Side-chain changes in a minibinder for a Pseudomonas acetyltransferase

The target was UDP-4-amino-4,6-dideoxy-N-acetyl-beta-L-altrosamine N-acetyltransferase from Pseudomonas.

Target sequence: MSRLRKLTEADLPLLLSWRNDPTISRYMFNKKPISLEEHRQWYLRVAHNEAYTLLIFEQDGVALGHMNFTQNTDTAIAEWGFYISPDAARGAGSTMGACALELAFEELHFHKVSAQVLNYNERSLHMHHKLGFKQEDVLRSHHFDGESYHDIHCFGLLADERRN

Starting binder: MISEKIRYRLKVLLRQIIAMFQYLQYILGNEEEQIKEFEKVIVEFFKKHGLEEYVPEVVKGAREKRSAEEILEFLAEIRRKLAQ

Computed backbone of the complex, before any changes:
């Protein structure tokens, strides 16, 4: 069934295969390809740091997505980031998002989850609204992709605003 | 002809297997150990995902290769054909 588990070092090549796929990388704030060694060094640096929660989303034992929270441990305010396998079925991202919010509020006891979404990432914008996030700001022309400037939409969801 | 559901599961599974091969190549210095572990990964992942009827053909194809990299490319080619 659907679940989140901790990311392990063995998952890193799979994450890179997702992240470096053009259908995913076009929506990333940093579009540069990442090498396995760079990703491994990042993992080793952050895996035991309380500020980071690194997760793999699975359906029926198949890894289909990555979810992370970066929190300010003094305030229980966390920003999430995620991407889904290019091979995932439609709706997998929303299912992952719902699972992640349950974890965030029921198990990790975050006060707030925040997100930043590029304005052309229409699926992510729709998903955040569907999950009950509120748009808190628009950072105009805040992202340059090497060719054009884009707005960043800022979202937040408080623990007492969560649906279900 | 295989069903769309089976095609989807094979595509997703092969990406996961190929990524595990790349990890094993990174941590294991001995190619013979890599190849041995590759076969275990094929068998375990296919069975776990209800695709064990394909194991004999895939393992046979993998055993015909002469290097870990050739086995990886063999699976990548299968996956590319499924994506076609």
């Amino acid at each position: 069934m659907s679940r989140l588990r901790k990311l392990t070092e063995a998952d890193l090549p799979l994450l890179l295969s997702w992240r470096n796929d053009p259908t995913i990388s076009r929506y990333m704030f940093n579009k540069k390809p990442i090498s396995l060694e760079e990703h491994r060094q990042w993992y080793l640096r952050v895996a035991h740091n309380e500020a980071y929660t690194l997760l793999i989303f699975e359906q029926d034992g198949v890894a289909l997505g990555h979810m992370n929270f970066t929190q300010n441990t003094d305030t229980a305010i966390a920003e999430w980031g995620f991407y889904i396998s290019p091979d995932a079925a439609r709706g997998a991202g929303s299912t992952m998002g719902a699972c992640a919010l349950e974890l965030a509020f029921e198990e990790l006891h975050f006060h707030k989850v925040s997100a930043q979404v590029l304005n052309y990432n229409e699926r992510s914008l729709h998903m955040h609204h569907k999950l009950g996030f509120k748009q808190e700001d628009v950072l105009r022309s805040h992202h340059f992709d090497g060719e054009s400037y884009h707005d960043i939409h800022c979202f937040g969801l408080l623990a007492d605003e969560r649906r279900n | 002809m295989i069903s769309e559901k089976i095609r989807y599961r094979l595509k997703v599974l092969l990406r996961q297997i190929i990524a595990m091969f790349q990890y094993l190549q990174y941590i294991l210095g001995n190619e013979e150990e890599q190849i041995k572990e590759f076969e275990k990964v094929i068998v375990e992942f296919f069975k776990k995902h209800g695709l064990e009827e394909y194991v004999p053909e895939v393992v046979k194809g993998a055993r015909e290769k002469r290097s870990a990299e050739e086995i990886l490319e063999f699976l990548a080619e299968i996956r590319r054909k499924l994506a076609q």

Nothing here was measured; every structure and every effect is a prediction.

The first design changed R15K, Q16D and A19D in the binder's first helix. R15 had formed salt bridges with target D21 and D87 and hydrogen bonds with S17. Q16 had only grazed the target, while A19 lay against target P13 and L14. Interaction was predicted to be strongly disfavored compared with the starting binder, our first reference. No reliable binding mode emerged. Lysine probably could not reproduce arginine's network, and aspartate suits a nonpolar patch poorly.

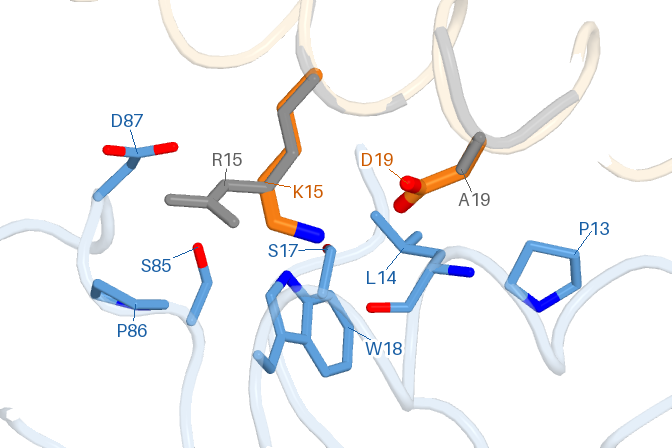
R15K and A19D laid onto the reference pose near target P13, L14, S17 and D87, with old side chains gray, new ones orange and target residues blue. Throughout, dashed lines are the polar contacts of just the one model drawn; the discussion ignores those that don't recur across predictions.

The second design carried Y8V, H49P and R79I. Y8 had rested on target A88 and A89, hydrogen-bonding to the latter's backbone; H49, in helix 2, had touched target V62; and R79, in helix 4, had paired with target D87. The modelled complex appeared much less stable than the reference. Its arrangement was uncertain. Two polar contacts had been given up, and proline may have strained its helix.

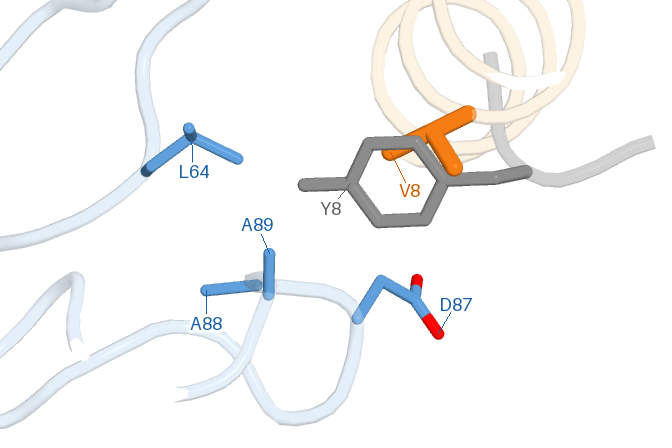
Y8V beside target L64, D87, A88 and A89.

Next came R15K, A19R and Y23R. R15 had held the two target aspartates, while A19 and Y23 flanked target P13, with Y23 also covering target E9 and A10. Together, the changes appeared to strongly disfavor predicted binding. The binder could not be placed dependably, perhaps because charged side chains now faced a largely nonpolar patch.

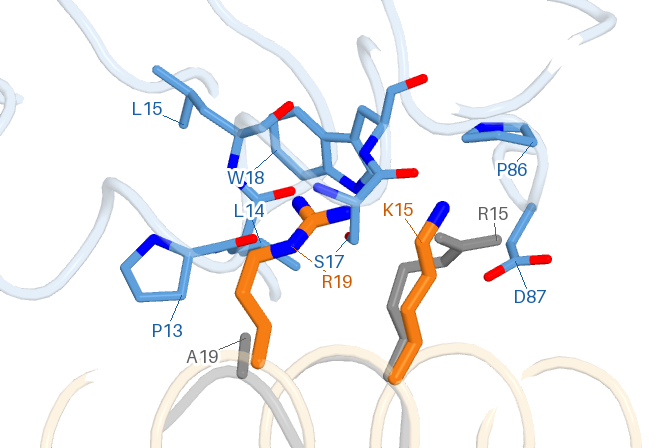
R15K and A19R laid onto the reference pose near target P13, L14, S17 and D87.

The fourth design combined Y23F and R79A, altering the ring over target P13 and the arginine paired with target D87. The computed verdict was very detrimental. No trustworthy complex remained to inspect. Phenylalanine keeps the ring, so I would suspect the loss of a partner for D87, though the missing hydroxyl could also have mattered.

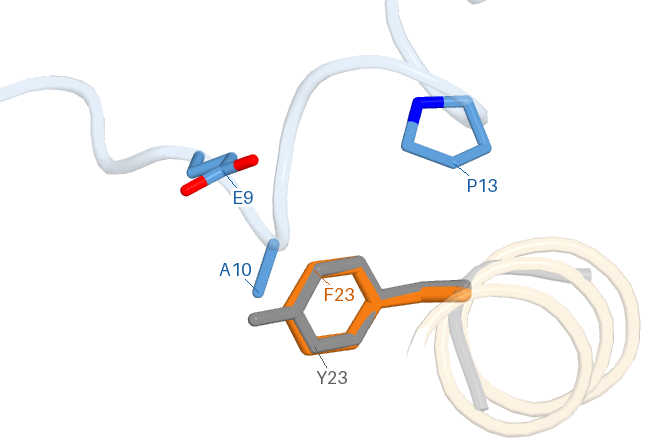
Y23F laid onto the reference pose beside target E9, A10 and P13.

Then we had V12S with R15K. V12 had nestled against target V62, L64 and D87, one helical turn from R15 and its salt bridges. Interaction was predicted to be heavily disfavored. The binder's position was again unresolved. Lysine at 15 was a recurring suspect, but serine also put a polar group beside two greasy side chains.

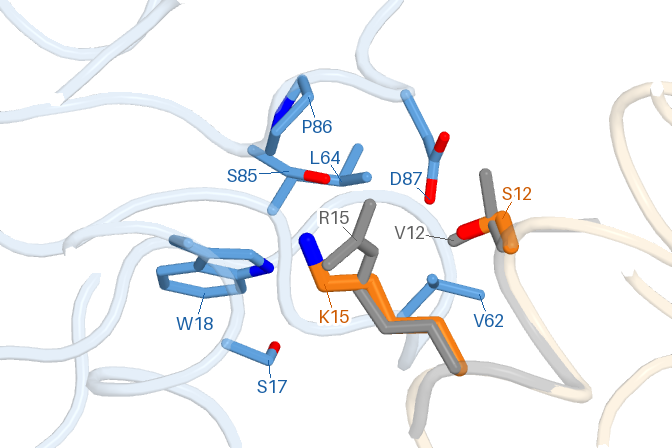
V12S and R15K laid onto the reference pose near target S17, V62, L64 and D87.

The sixth design brought V12A, H49G and R79Y. V12 and H49 had both leaned on target V62, and R79 had bridged to target D87. The modelled complex appeared much more stable, and this design became the reference. A12 and G49 scarcely reached the target, while Y79 lay against D87 and hydrogen-bonded to it. Binder K11 gained a salt bridge to D87 and Q16 settled on target L14, although Y8 lost its hydrogen bond and R15 its contact with target W18. Smaller side chains may have let the binder reseat, but no single change could claim the credit.

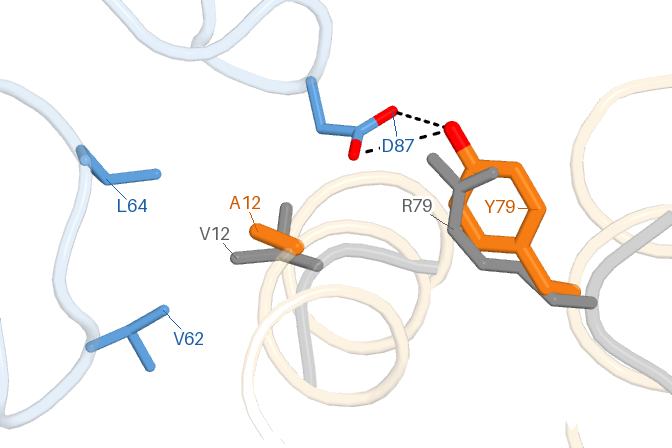
V12A and R79Y beside target V62, L64 and D87.

On that background came R15K, Q16H and Y23F. R15 still bridged target D21 and D87, Q16 hydrogen-bonded to the backbone of target A63, and Y23 covered target A10 and P13. The combination appeared to greatly disfavor predicted binding. With no credible pose, I could only infer that lysine and histidine failed to match the original hydrogen-bonding geometry.

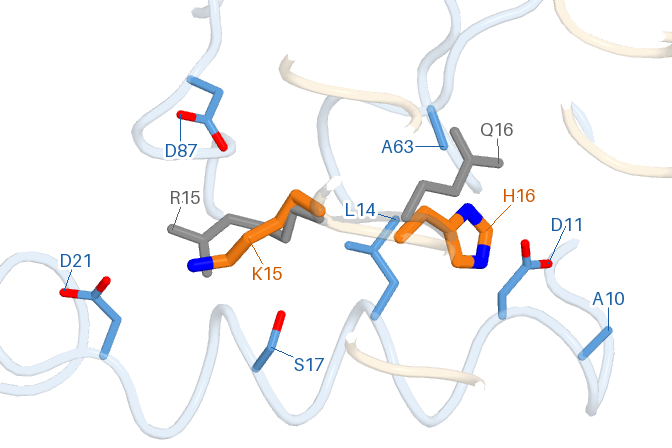
R15K and Q16H near target L14, S17, D21, A63 and D87.

The eighth design made K11Y, A19Y and Y79H. K11 and Y79 had both engaged target D87, and A19 had sat on target P13 and L14. The computed verdict was strongly detrimental. Y11 touched D87 without a salt bridge, H79 had no lasting contact, and Y19 spread onto target S17. Binder R15 lost its bonds to target D21 and the S17 backbone, so the bulky ring may have crowded it just as D87 lost partners.

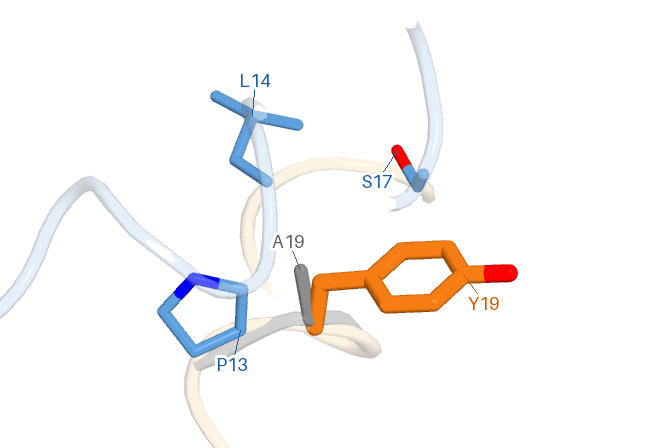
A19Y beside target P13, L14 and S17.

Next were Y8R, Y23N and K48L. Y8 now only brushed target D87, and Y23 covered target A10 and P13. K48, in helix 2, paired with target E58, though close to the like charges of target R3 and R5. Interaction was predicted to be strongly disfavored. No clear arrangement emerged; losing the ring or the salt bridge could have been responsible.

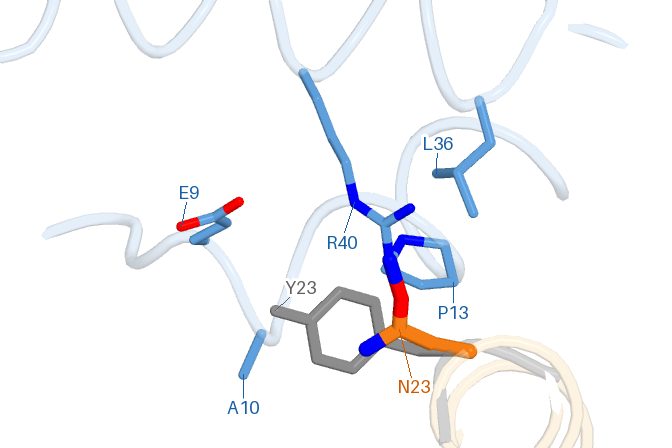
Y23N near target E9, A10 and P13.

The tenth design paired Y8R with N30R. Y8 had been at the fringe of target D87, and N30, in a binder loop, had made no lasting contact. The modelled complex appeared more stable, and this design became the reference. R8 lay against target D87 and A89, while R30 stayed clear. Positive charge plausibly suited this acidic target, although R8 formed no salt bridge and neither change was tested alone.

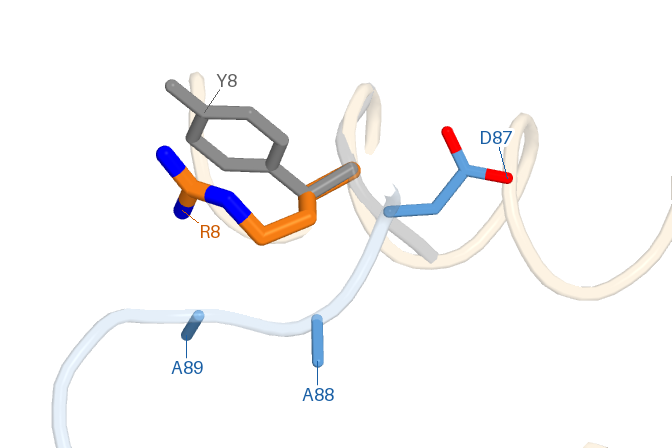
Y8R beside target D87, A88 and A89.

Then came Q16T and L24Y. Q16 had touched target L14 and hydrogen-bonded to the A63 backbone, whereas binder L24 had been off the interface. The pair appeared to sharply disfavor predicted binding. The complex was poorly defined, and threonine may have been too short to reach that backbone.

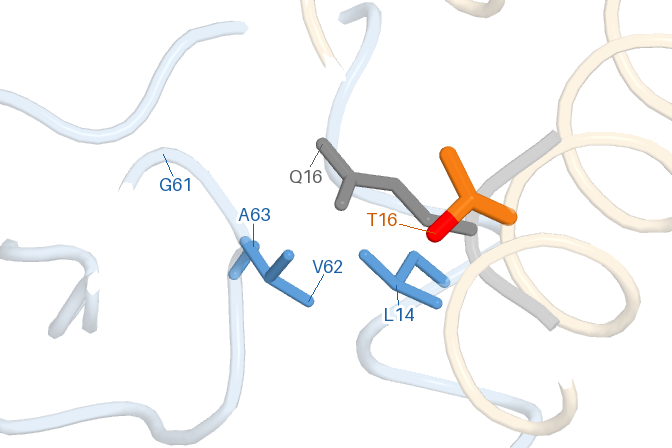
Q16T near target L14, G61, V62 and A63.

The twelfth design carried K11M, A12V and R15M. K11 and R15 had supplied salt bridges to target D87, with R15 also holding D21, while A12 skimmed target V62 and L64. The computed verdict was very detrimental. No dependable pose appeared. Methionine offers length without charge, which probably left the aspartates short of partners.

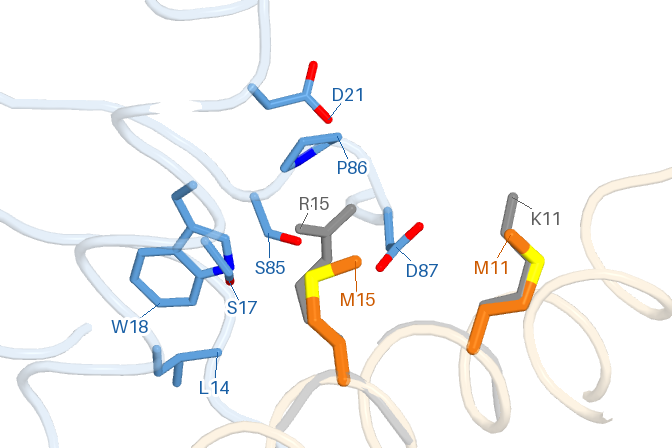
K11M and R15M laid onto the reference pose near target S17, D21 and D87.

Next we had R9K, M20V and K36R. R9 had paired with target D60, M20 had touched target A10, and K36, in helix 2, had been away from the interface. Interaction was predicted to be heavily disfavored. K9 lay on target V62 without the salt bridge, and neither V20 nor R36 held any contact. Keeping the charge at position 9 was apparently not enough to keep the pairing.

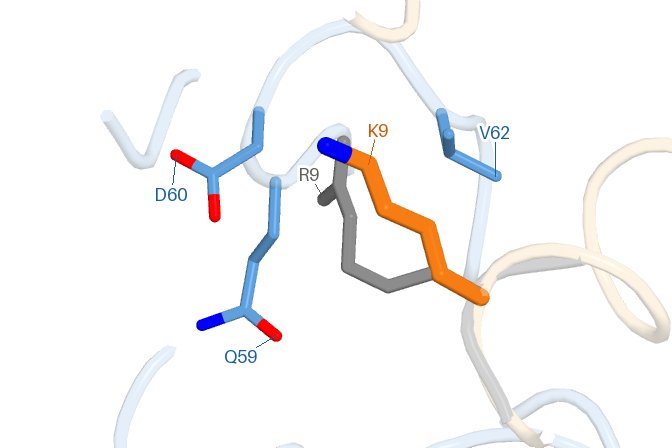
R9K near target Q59, D60 and V62.

The fourteenth design joined R9K, Q16T and L24Y. R9 had bonded to target D60 and Q16 to the target A63 backbone; L24 had no steady partner. The modelled complex appeared far less stable than the reference. K9 again rested on target V62, T16 kept only target L14, and Y24 stayed clear. Losing two polar links along one stretch of the target was the likely cost.

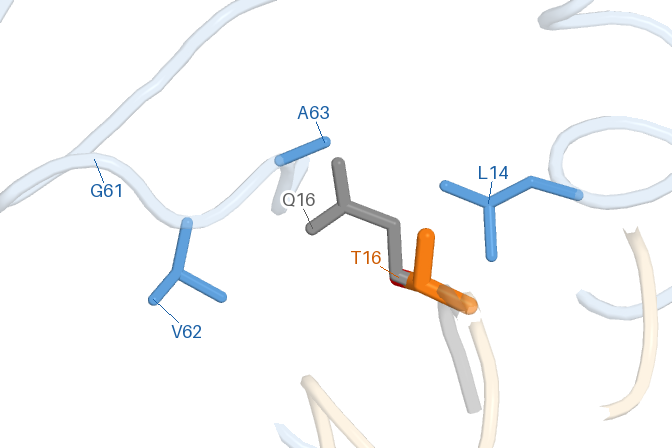
Q16T beside target L14, G61, V62 and A63.

Then came A12E and Y26F. A12 had lain just off target V62, L64 and D87. Y26 had rested on target L36 and R40 and hydrogen-bonded to E37. Together they appeared to strongly disfavor predicted binding. The binder's placement was uncertain, but glutamate would bring negative charge beside D87, and phenylalanine lacks the hydroxyl to bond with E37.

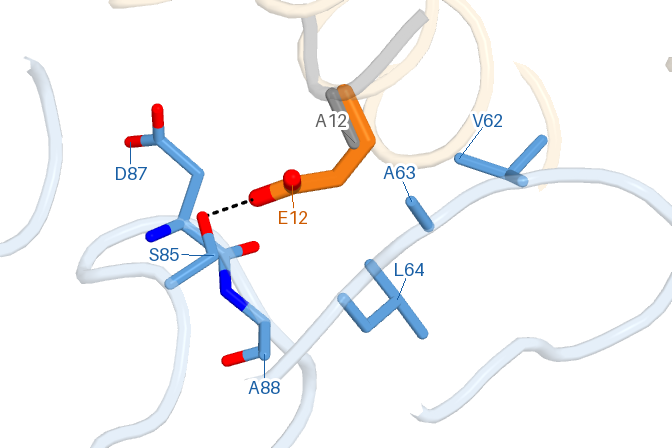
A12E near target V62, L64 and D87.

The sixteenth design combined L14I and Q16T. Binder L14 had made no lasting target contact, while Q16 had reached the target A63 backbone. The computed verdict was detrimental, though less so than for the other Q16T designs. I14 stayed off the interface, and T16 touched target L14 but lost A63. Binder R9 gained a hydrogen bond to the target D60 backbone and A12 met target D87, apparently without making up the loss.

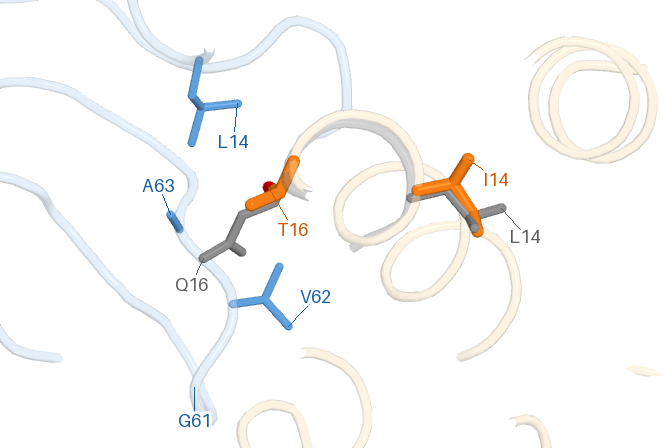
L14I and Q16T with target L14, G61, V62 and A63.

The best design overall was therefore the tenth, carrying Y8R, V12A, N30R, H49G and R79Y. It was predicted to bind far better than the starting binder, with a confidently modelled interface.

Final binder: MISEKIRRRLKALLRQIIAMFQYLQYILGREEEQIKEFEKVIVEFFKKGGLEEYVPEVVKGAREKRSAEEILEFLAEIYRKLAQ

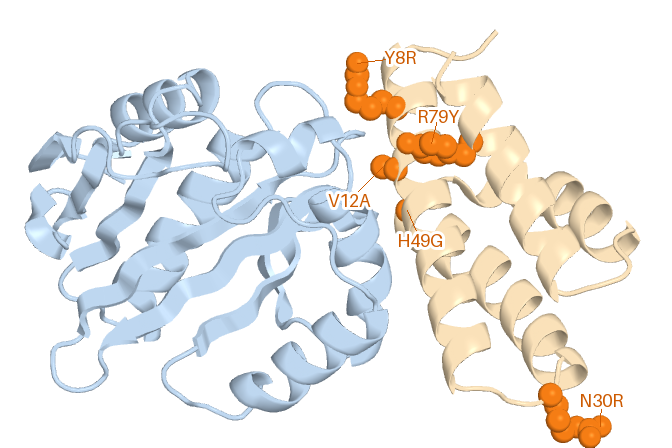
The final complex, with the target pale blue, the binder pale orange and side chains that differ from the start as orange spheres.

So what did this target want? Because changes always came in groups, the advice for any one position remains an inference. The predictions favored arginine at binder position 15, spanning target S17, D21 and D87, with R8, K11 and Y79 gathered around D87. They favored long polar side chains elsewhere too: R9 for target D60, Q16 for the A63 backbone and K48 for E58. Small residues at 12 and 49 suited the region around target V62. A19, M20 and Y23 covered the nonpolar patch of target A10, P13 and L14, and Y26 offered a hydroxyl to target E37.

The predictions argued against acidic residues at 12, 16 or 19, bulk at 19, and stripping D87 of its partners. Even conservative swaps, such as lysine for arginine at 9 or 15 and threonine for glutamine at 16, appeared only in designs predicted to bind less well.